Side-chain replacements in a nanobody against a cyanobacterial histidine kinase

The surface covered by this nanobody was a mostly helical patch of a histidine kinase from Cyanophyceae, where leucines lay among charged and polar side chains. All structures and changes in binding described here were predicted, and none was measured.

Target sequence, possibly a single domain: MIKSDRYHKVVDKRQPKMELEKIKERITLITSKRESLLRLLEQPDLGTLRIDVNQALEELDDLIDEFKRTFPE

Starting nanobody: QVQLQQSGGGLVQAGGSLRLSCAASGRTSSILLVGWFRQAPGKEREFVGGIFWKRGTTTYADSVRGRFTISRDDAKATVYLQMNSLKPEDTAVYYCATIDLYGPPGGIDDYDIWGQGTQVTVSS

A model of the two together, with the target as the first chain:
Amino acid sequence: MIKSDRYHKVVDKRQPKMELEKIKERITLITSKRESLLRLLEQPDLGTLRIDVNQALEELDDLIDEFKRTFPE
Amino acid sequence: QVQLQQSGGGLVQAGGSLRLSCAASGRTSSILLVGWFRQAPGKEREFVGGIFWKRGTTTYADSVRGRFTISRDDAKATVYLQMNSLKPEDTAVYYCATIDLYGPPGGIDDYDIWGQGTQVTVSS
């Protein structure tokens, strides 16, 4: 039985195609969100929020890179 | 998906105060940023301020800095805009909006999901 919500991303061995498609969909959205955050950094009123946005960008890049290593195509 | 329900607003005399609320529901764990915007009749929508969801860091447009405060209630998944020392120039429809990690691309000003809007009218 499922023991932790943070393991919702673990691929169920009985339906690997559905889990992979869901993961790919999320990566597509994250990649698009990366572009939105880059445009947000151009906003002059961002102030100290700029640090948090840059941190979020680094985390998104790490996720994208991890996905590419796990699913090279 | 995230949904935003706004409340608060109304008519107030110059120098007065109002607090607007923006309640998020749905899968709120993926929210990155909540922004407040306003649009006066015949004018372009302008950024008022924002709050980074995870750390609570805030920023404000110069026109409202020192008068407006953004805060969050984690338990209610609600963001507030406290507006003090209100001026007639603050009259507008106020919107909250989110940048959501899994939100659809191509949103207005890159914000994915928008509240319905709340009228604020400041009389002299």
């Amino acid at each position: 039985m499922i023991k932790s919500d943070r393991y919702h991303k673990v691929v169920d061995k009985r339906q690997p195609k559905m889990e992979l498609e869901k993961i790919k969909e999320r990566i597509t959205l994250i990649t698009s969100k990366r572009e939105s955050l880059l445009r947000l950094l151009e906003q002059p009123d961002l102030g100290t929020l700029r640090i948090d946005v840059n941190q979020a960008l680094e985390e998104l890049d790490d996720l994208i890179d991890e996905f590419k290593r796990t699913f090279p195509e | 998906q995230v949904q935003l329900q706004q409340s608060g607003g109304g008519l107030v005399q110059a120098g007065g105060s109002l607090r607007l609320s923006c309640a998020a529901s749905g899968r709120t764990s993926s929210i990155l940023l909540v922004g407040w915007f306003r649009q006066a009749p015949g004018k372009e929508r302008e950024f008022v301020g924002g709050i980074f969801w995870k750390r609570g860091t805030t920023t404000y447009a110069d026109s409202v800095r020192g008068r407006f405060t953004i805060s969050r209630d984690d338990a209610k998944a609600t963001v507030y805009l406290q507006m003090n020392s209100l001026k007639p120039e603050d009259t507008a429809v106020y919107y909250c909006a989110t940048i959501d990690l899994y939100g659809p691309p191509g949103g207005i000003d890159d914000y994915d999901i928008w509240g319905q809007g709340t009228q604020v009218t400041v009389s002299s």

Residues were numbered sequentially along each chain, without an antibody numbering scheme. Each round altered the working design, the best nanobody up to that point. The starting design could not be placed reliably on the target.

Round 1. The replacement I51→W, in CDR2, ranked worse and was dropped. Neither version had a dependable binding pose, so no contact could account for the cost of the larger ring.

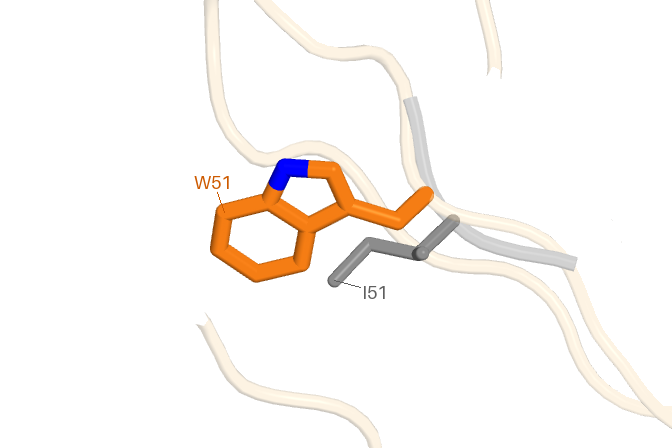
I51→W, with no target residue near enough to draw; close-ups show old side chains in gray, new ones in orange and target residues in blue. Throughout, dashed lines are the polar contacts of just the one model drawn; the text follows the consensus of the predictions, so the two can differ.

Round 2. F52→V, in CDR2, was computed to be unfavorable and was discarded. An aromatic ring gave way to a small branched group, but the pose remained uncertain and offered no explanation.

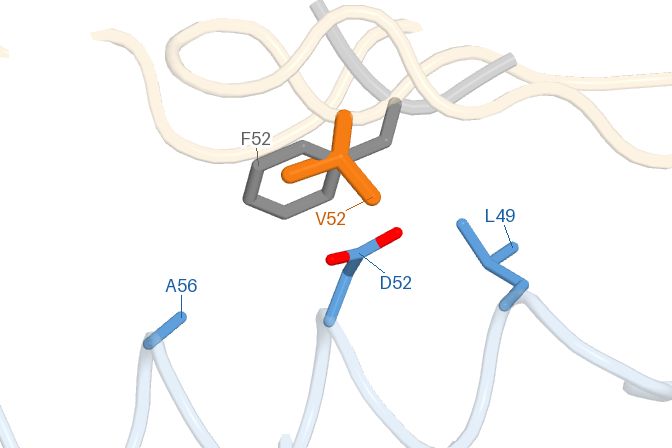
F52→V with target L49, D52 and A56.

Round 3. With L101→Y, in CDR3, predicted binding was reduced, and leucine stayed. Tyrosine added bulk and a hydroxyl, but again no trustworthy interface emerged.

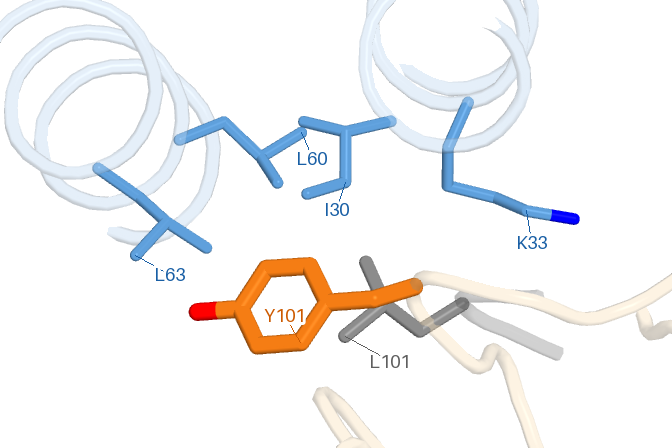
L101→Y with target I30, K33, L60 and L63.

Round 4. D110→P, in CDR3, ranked better and entered the working design. A credible pose appeared, with proline resting against target S36 and L40. A nonpolar ring probably suited the leucine better than a carboxylate did, and may also have stiffened the loop.

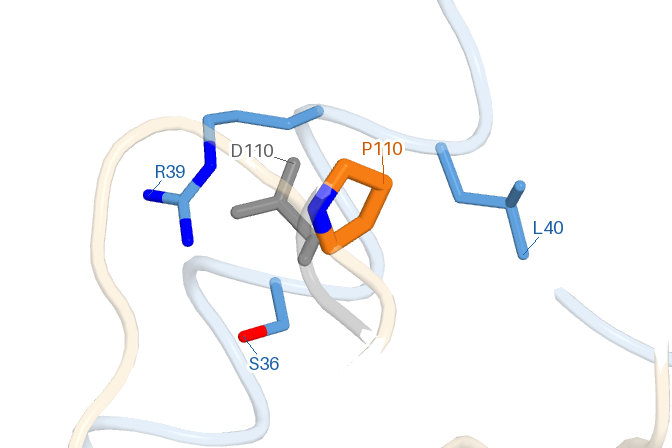
D110→P with target S36, R39 and L40.

Round 5. Y102→T and G103→I, in CDR3, together improved predicted binding and were kept. Tyrosine had lain against target R26 and I30, whereas threonine only grazed L29. Glycine had brushed target L29 and K33; I103 formed a backbone hydrogen bond to K33, as nanobody P104 lost its own. P104 now met target L29 and P105 met S32 and K33, while I99 left K33 and L101 left I30. The loop seemed to have reseated, though neither replacement could be credited alone.

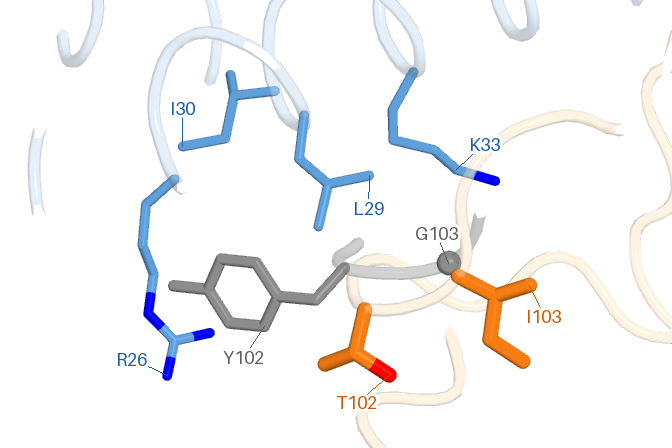
Y102→T and G103→I with target R26, L29, I30 and K33.

Round 6. L33→A in CDR1, with G50→R in CDR2, ranked far worse and was abandoned. Alanine lost leucine's contact with target L49. Glycine had skimmed that same residue, whereas arginine formed a salt bridge with target D52 in a different pose. The new charge pair apparently could not make up for disturbing the fit around L49.

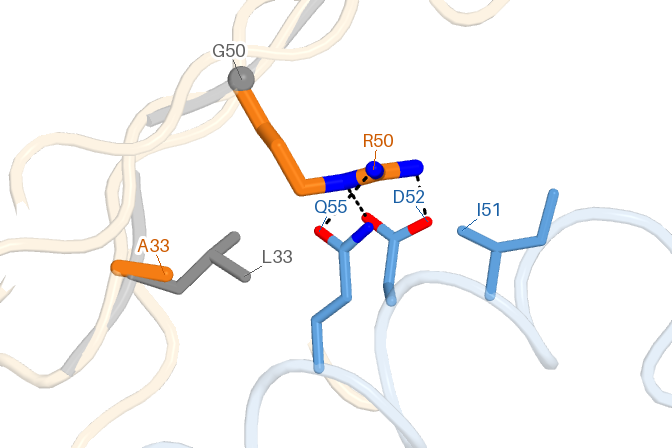
G50→R and L33→A with target I51, D52 and Q55, the old binder overlaid on the new pose.

Round 7. R55→T in CDR2 and D112→A in CDR3 were computed to be strongly unfavorable, and the working design stood. Two salt bridges, from R55 to target D52 and from D112 to target K33, were removed, and the pose became unreliable. Charge pairing probably helped position the nanobody, but the two losses were not tested separately.

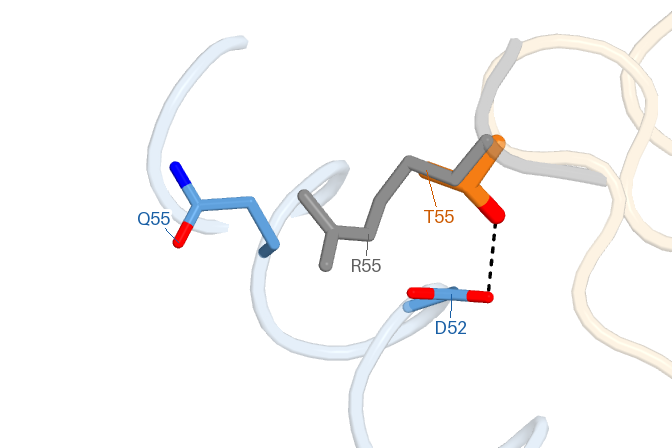
R55→T with target D52 and Q55.

Round 8. G50→P in CDR2, with D100→Y in CDR3, sharply reduced predicted binding and was set aside. G50 had lightly touched target L49, and D100 had made a backbone hydrogen bond to target K33. No dependable pose remained. Proline's backbone constraint or the exchange of an acid for a bulky ring could have been responsible.

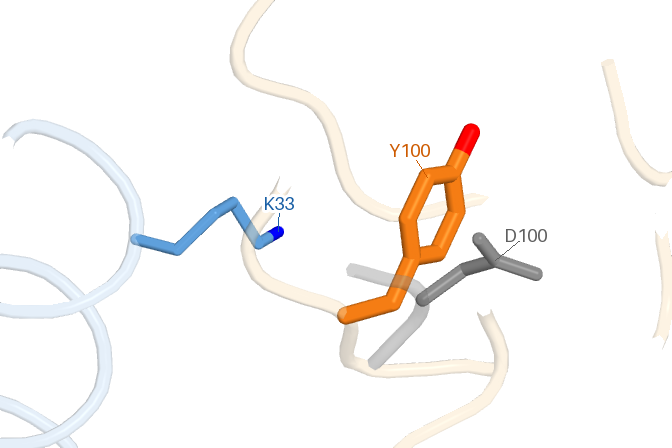
D100→Y with target K33, the variant overlaid on the earlier design's pose.

Round 9. P110→F, in CDR3, ranked far worse, so proline remained. The nanobody lost its defined placement, including proline's contact with target L40. Hydrophobicity alone seemed insufficient here; proline's compactness or backbone shape probably mattered too.

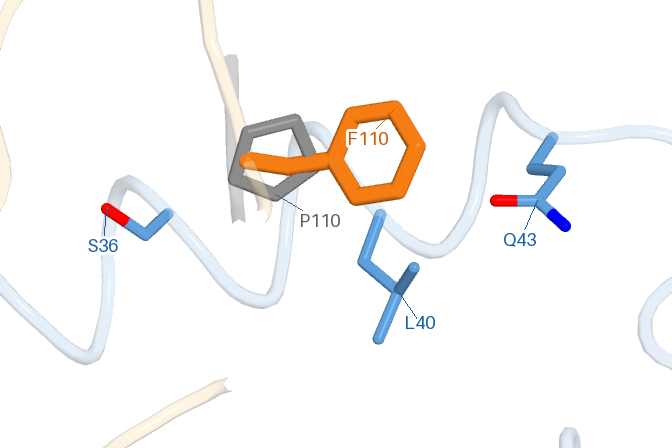
P110→F with target S36, L40 and Q43, the variant overlaid on the earlier design's pose.

Round 10. P105→I and G107→A, in CDR3, were computed to be highly unfavorable and were not retained. P105 had rested on target S32 and K33, and G107 had made a backbone hydrogen bond to target R39. The variant could not be placed reliably. Proline and glycine have unusual backbone preferences, so either replacement might have distorted the loop.

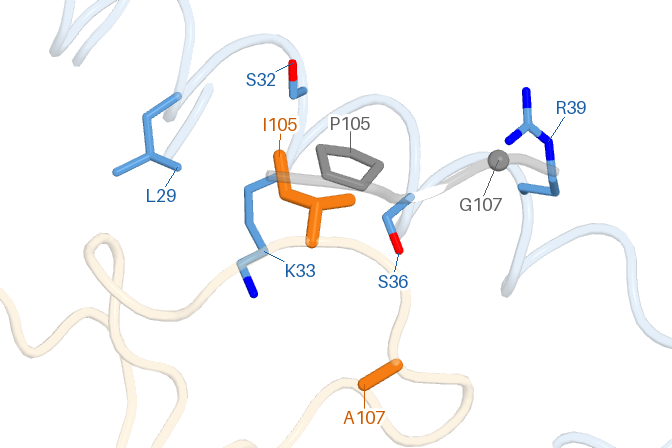
P105→I and G107→A with target L29, S32, K33, S36 and R39.

Round 11. F52→G in CDR2, with I99→V in CDR3, greatly improved predicted binding and became the working design. Phenylalanine had pressed against target D52, whereas glycine only brushed L49 and D52. Valine kept isoleucine's contact with target L40 but not L37. Nanobody L32 gained target D52 and V53, and R55 gained target I51, while T57 lost its contact with L49 and hydrogen bond to D52. Trimming may have let neighboring residues settle closer, but neither replacement was tested alone.

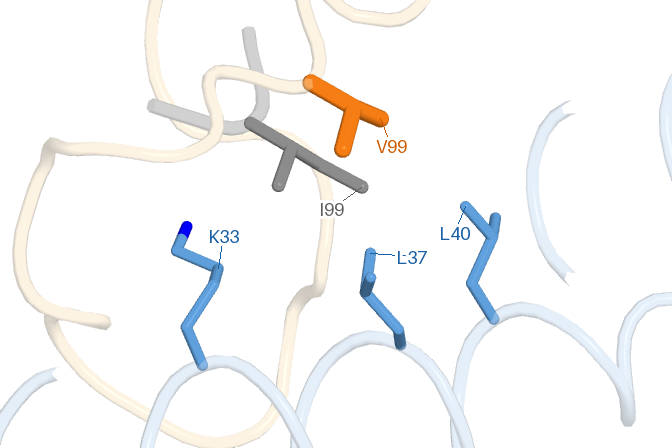
I99→V with target K33, L37 and L40.

Round 12. P110→L, in CDR3, ranked far worse and was dropped. Instead of target L40, leucine met L49, D52 and V53 in a different pose. As with phenylalanine, a larger nonpolar group seemed unable to preserve the arrangement that proline supported.

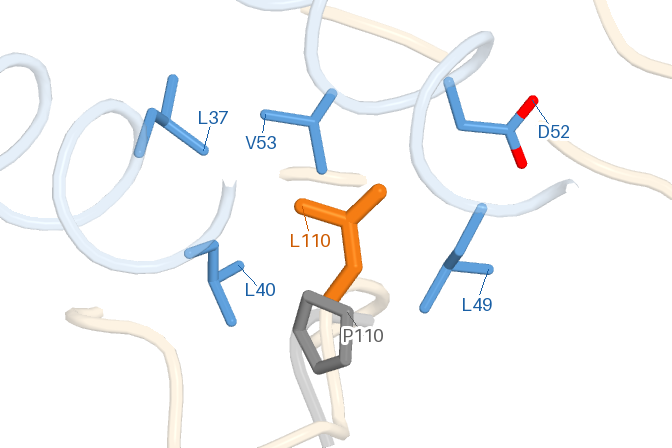
P110→L with target L37, L40, L49, D52 and V53, the old binder overlaid on the new pose.

Round 13. G52→H, in CDR2, left predicted binding essentially unchanged, and glycine was retained. Histidine lay against target D52, which glycine had only grazed. Nanobody R55 gained a hydrogen bond to target Q55, and T59 one to the backbone of target L46. However, L32 lost target D52 and V53, and L33 lost L49. Gains and losses apparently balanced, so position 52 did not have to be tiny.

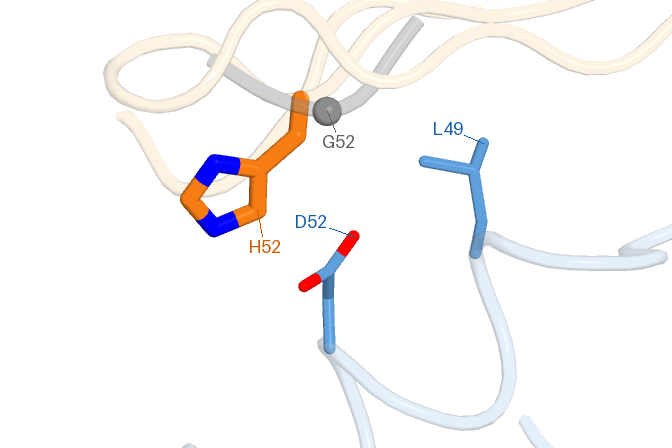
G52→H with target L49 and D52.

Round 14. S30→G in CDR1, with P110→F in CDR3, greatly reduced predicted binding and was discarded. Position 30 made no stable target contact in either form. Where proline had met target L40, phenylalanine reached L37, L40, L49, D52 and V53, but in another pose. Round 9 made phenylalanine the likelier cause, despite its wider contact.

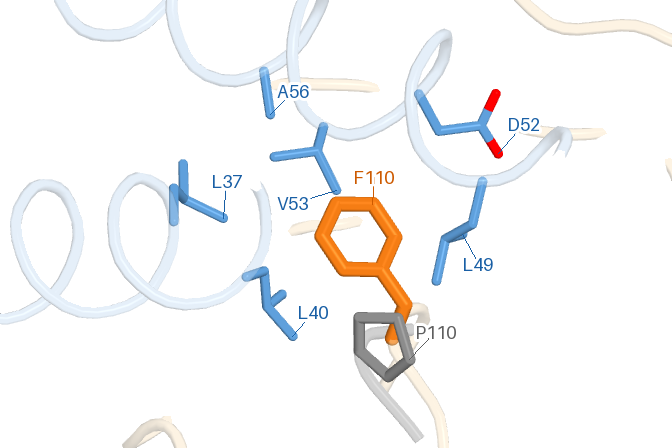
P110→F with target L37, L40, L49, D52, V53 and A56, the old binder overlaid on the new pose.

Round 15. D100→K, in CDR3, was computed to be strongly unfavorable, and aspartate stayed. The backbone hydrogen bond to target K33 survived, and P110 gained target R39. But nanobody I103 lost its bond to K33, P104 left target L29, and P105 left S32. A positive charge near the target's lysine may have displaced the adjoining loop; tyrosine, in round 8, had also removed the acid.

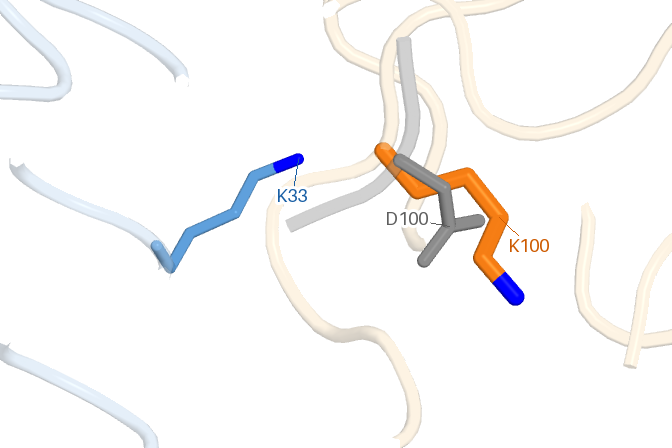
D100→K with target K33.

Round 16. V99→L and T102→Y, in CDR3, ranked far worse and were not adopted. Position 99 shifted from target L40 to L37, and position 102 exchanged contact with target R6 for a glancing touch on L63. Nanobody T57 regained its hydrogen bond to target D52, and L101 moved from target A56 to L60. Framework F47 lost target Q43, and I108 lost its backbone bond to R39. Either larger side chain may have pushed the loop out of place.

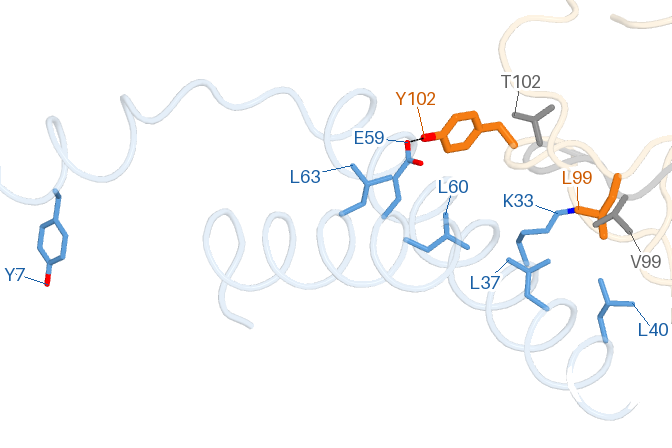
T102→Y and V99→L with target Y7, K33, L37, L40, E59, L60 and L63.

Round 17. L32→I in CDR1, with I108→L in CDR3, ranked about the same and was not carried forward. I32 kept target L37, D52 and A56 but lost V53. L108 preserved the backbone hydrogen bond to target R39 and also lay against that residue. Nanobody R55 gained a hydrogen bond to the backbone of target T48, and L101 gained L60. These exchanges between isomers appeared to be tolerated together.

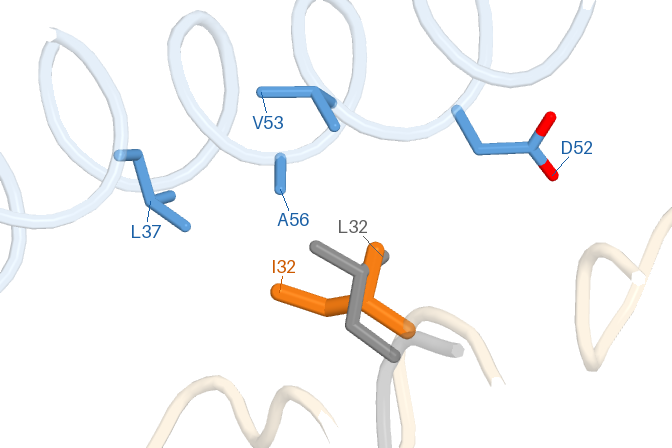
L32→I with target L37, D52, V53 and A56.

The best design overall was that of round 11, carrying F52→G, I99→V, Y102→T, G103→I and D110→P. It ranked far better than the start and had a confidently predicted interface.

Final nanobody: QVQLQQSGGGLVQAGGSLRLSCAASGRTSSILLVGWFRQAPGKEREFVGGIGWKRGTTTYADSVRGRFTISRDDAKATVYLQMNSLKPEDTAVYYCATVDLTIPPGGIDPYDIWGQGTQVTVSS

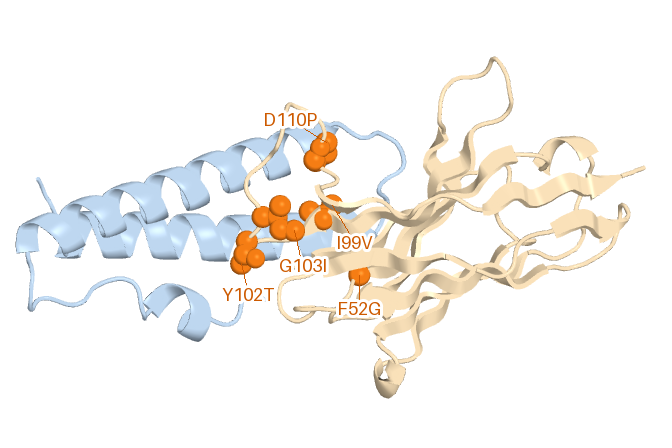
The final complex, with the target in pale blue, the binder in pale orange and side chains differing from the start as orange spheres.

Against this target, the predictions favored a closely fitted CDR3. Nanobody P110 and V99 supplied compact nonpolar groups at target L40, while Y111 lay against L40 and hydrogen-bonded to Q43. T102 met target R6, and P104 and P105 covered the helix from L29 to S36. Backbone hydrogen bonds linked D100 and I103 to target K33, G107 and I108 to R39, and L101 to Y7.

The predictions also favored complementary charges, with acids at nanobody 100 and 112 near target K33 and arginine at 55 facing target D52. Aliphatic residues at nanobody 32 and 33 covered target L37, V53, A56 and L49, and position 52 accepted glycine or histidine. The clearest replacements to avoid were leucine or phenylalanine at 110 and lysine at 100. On the evidence of paired changes only, the predictions also favored preserving G50, P105 and G107 and keeping positions 99 and 102 small.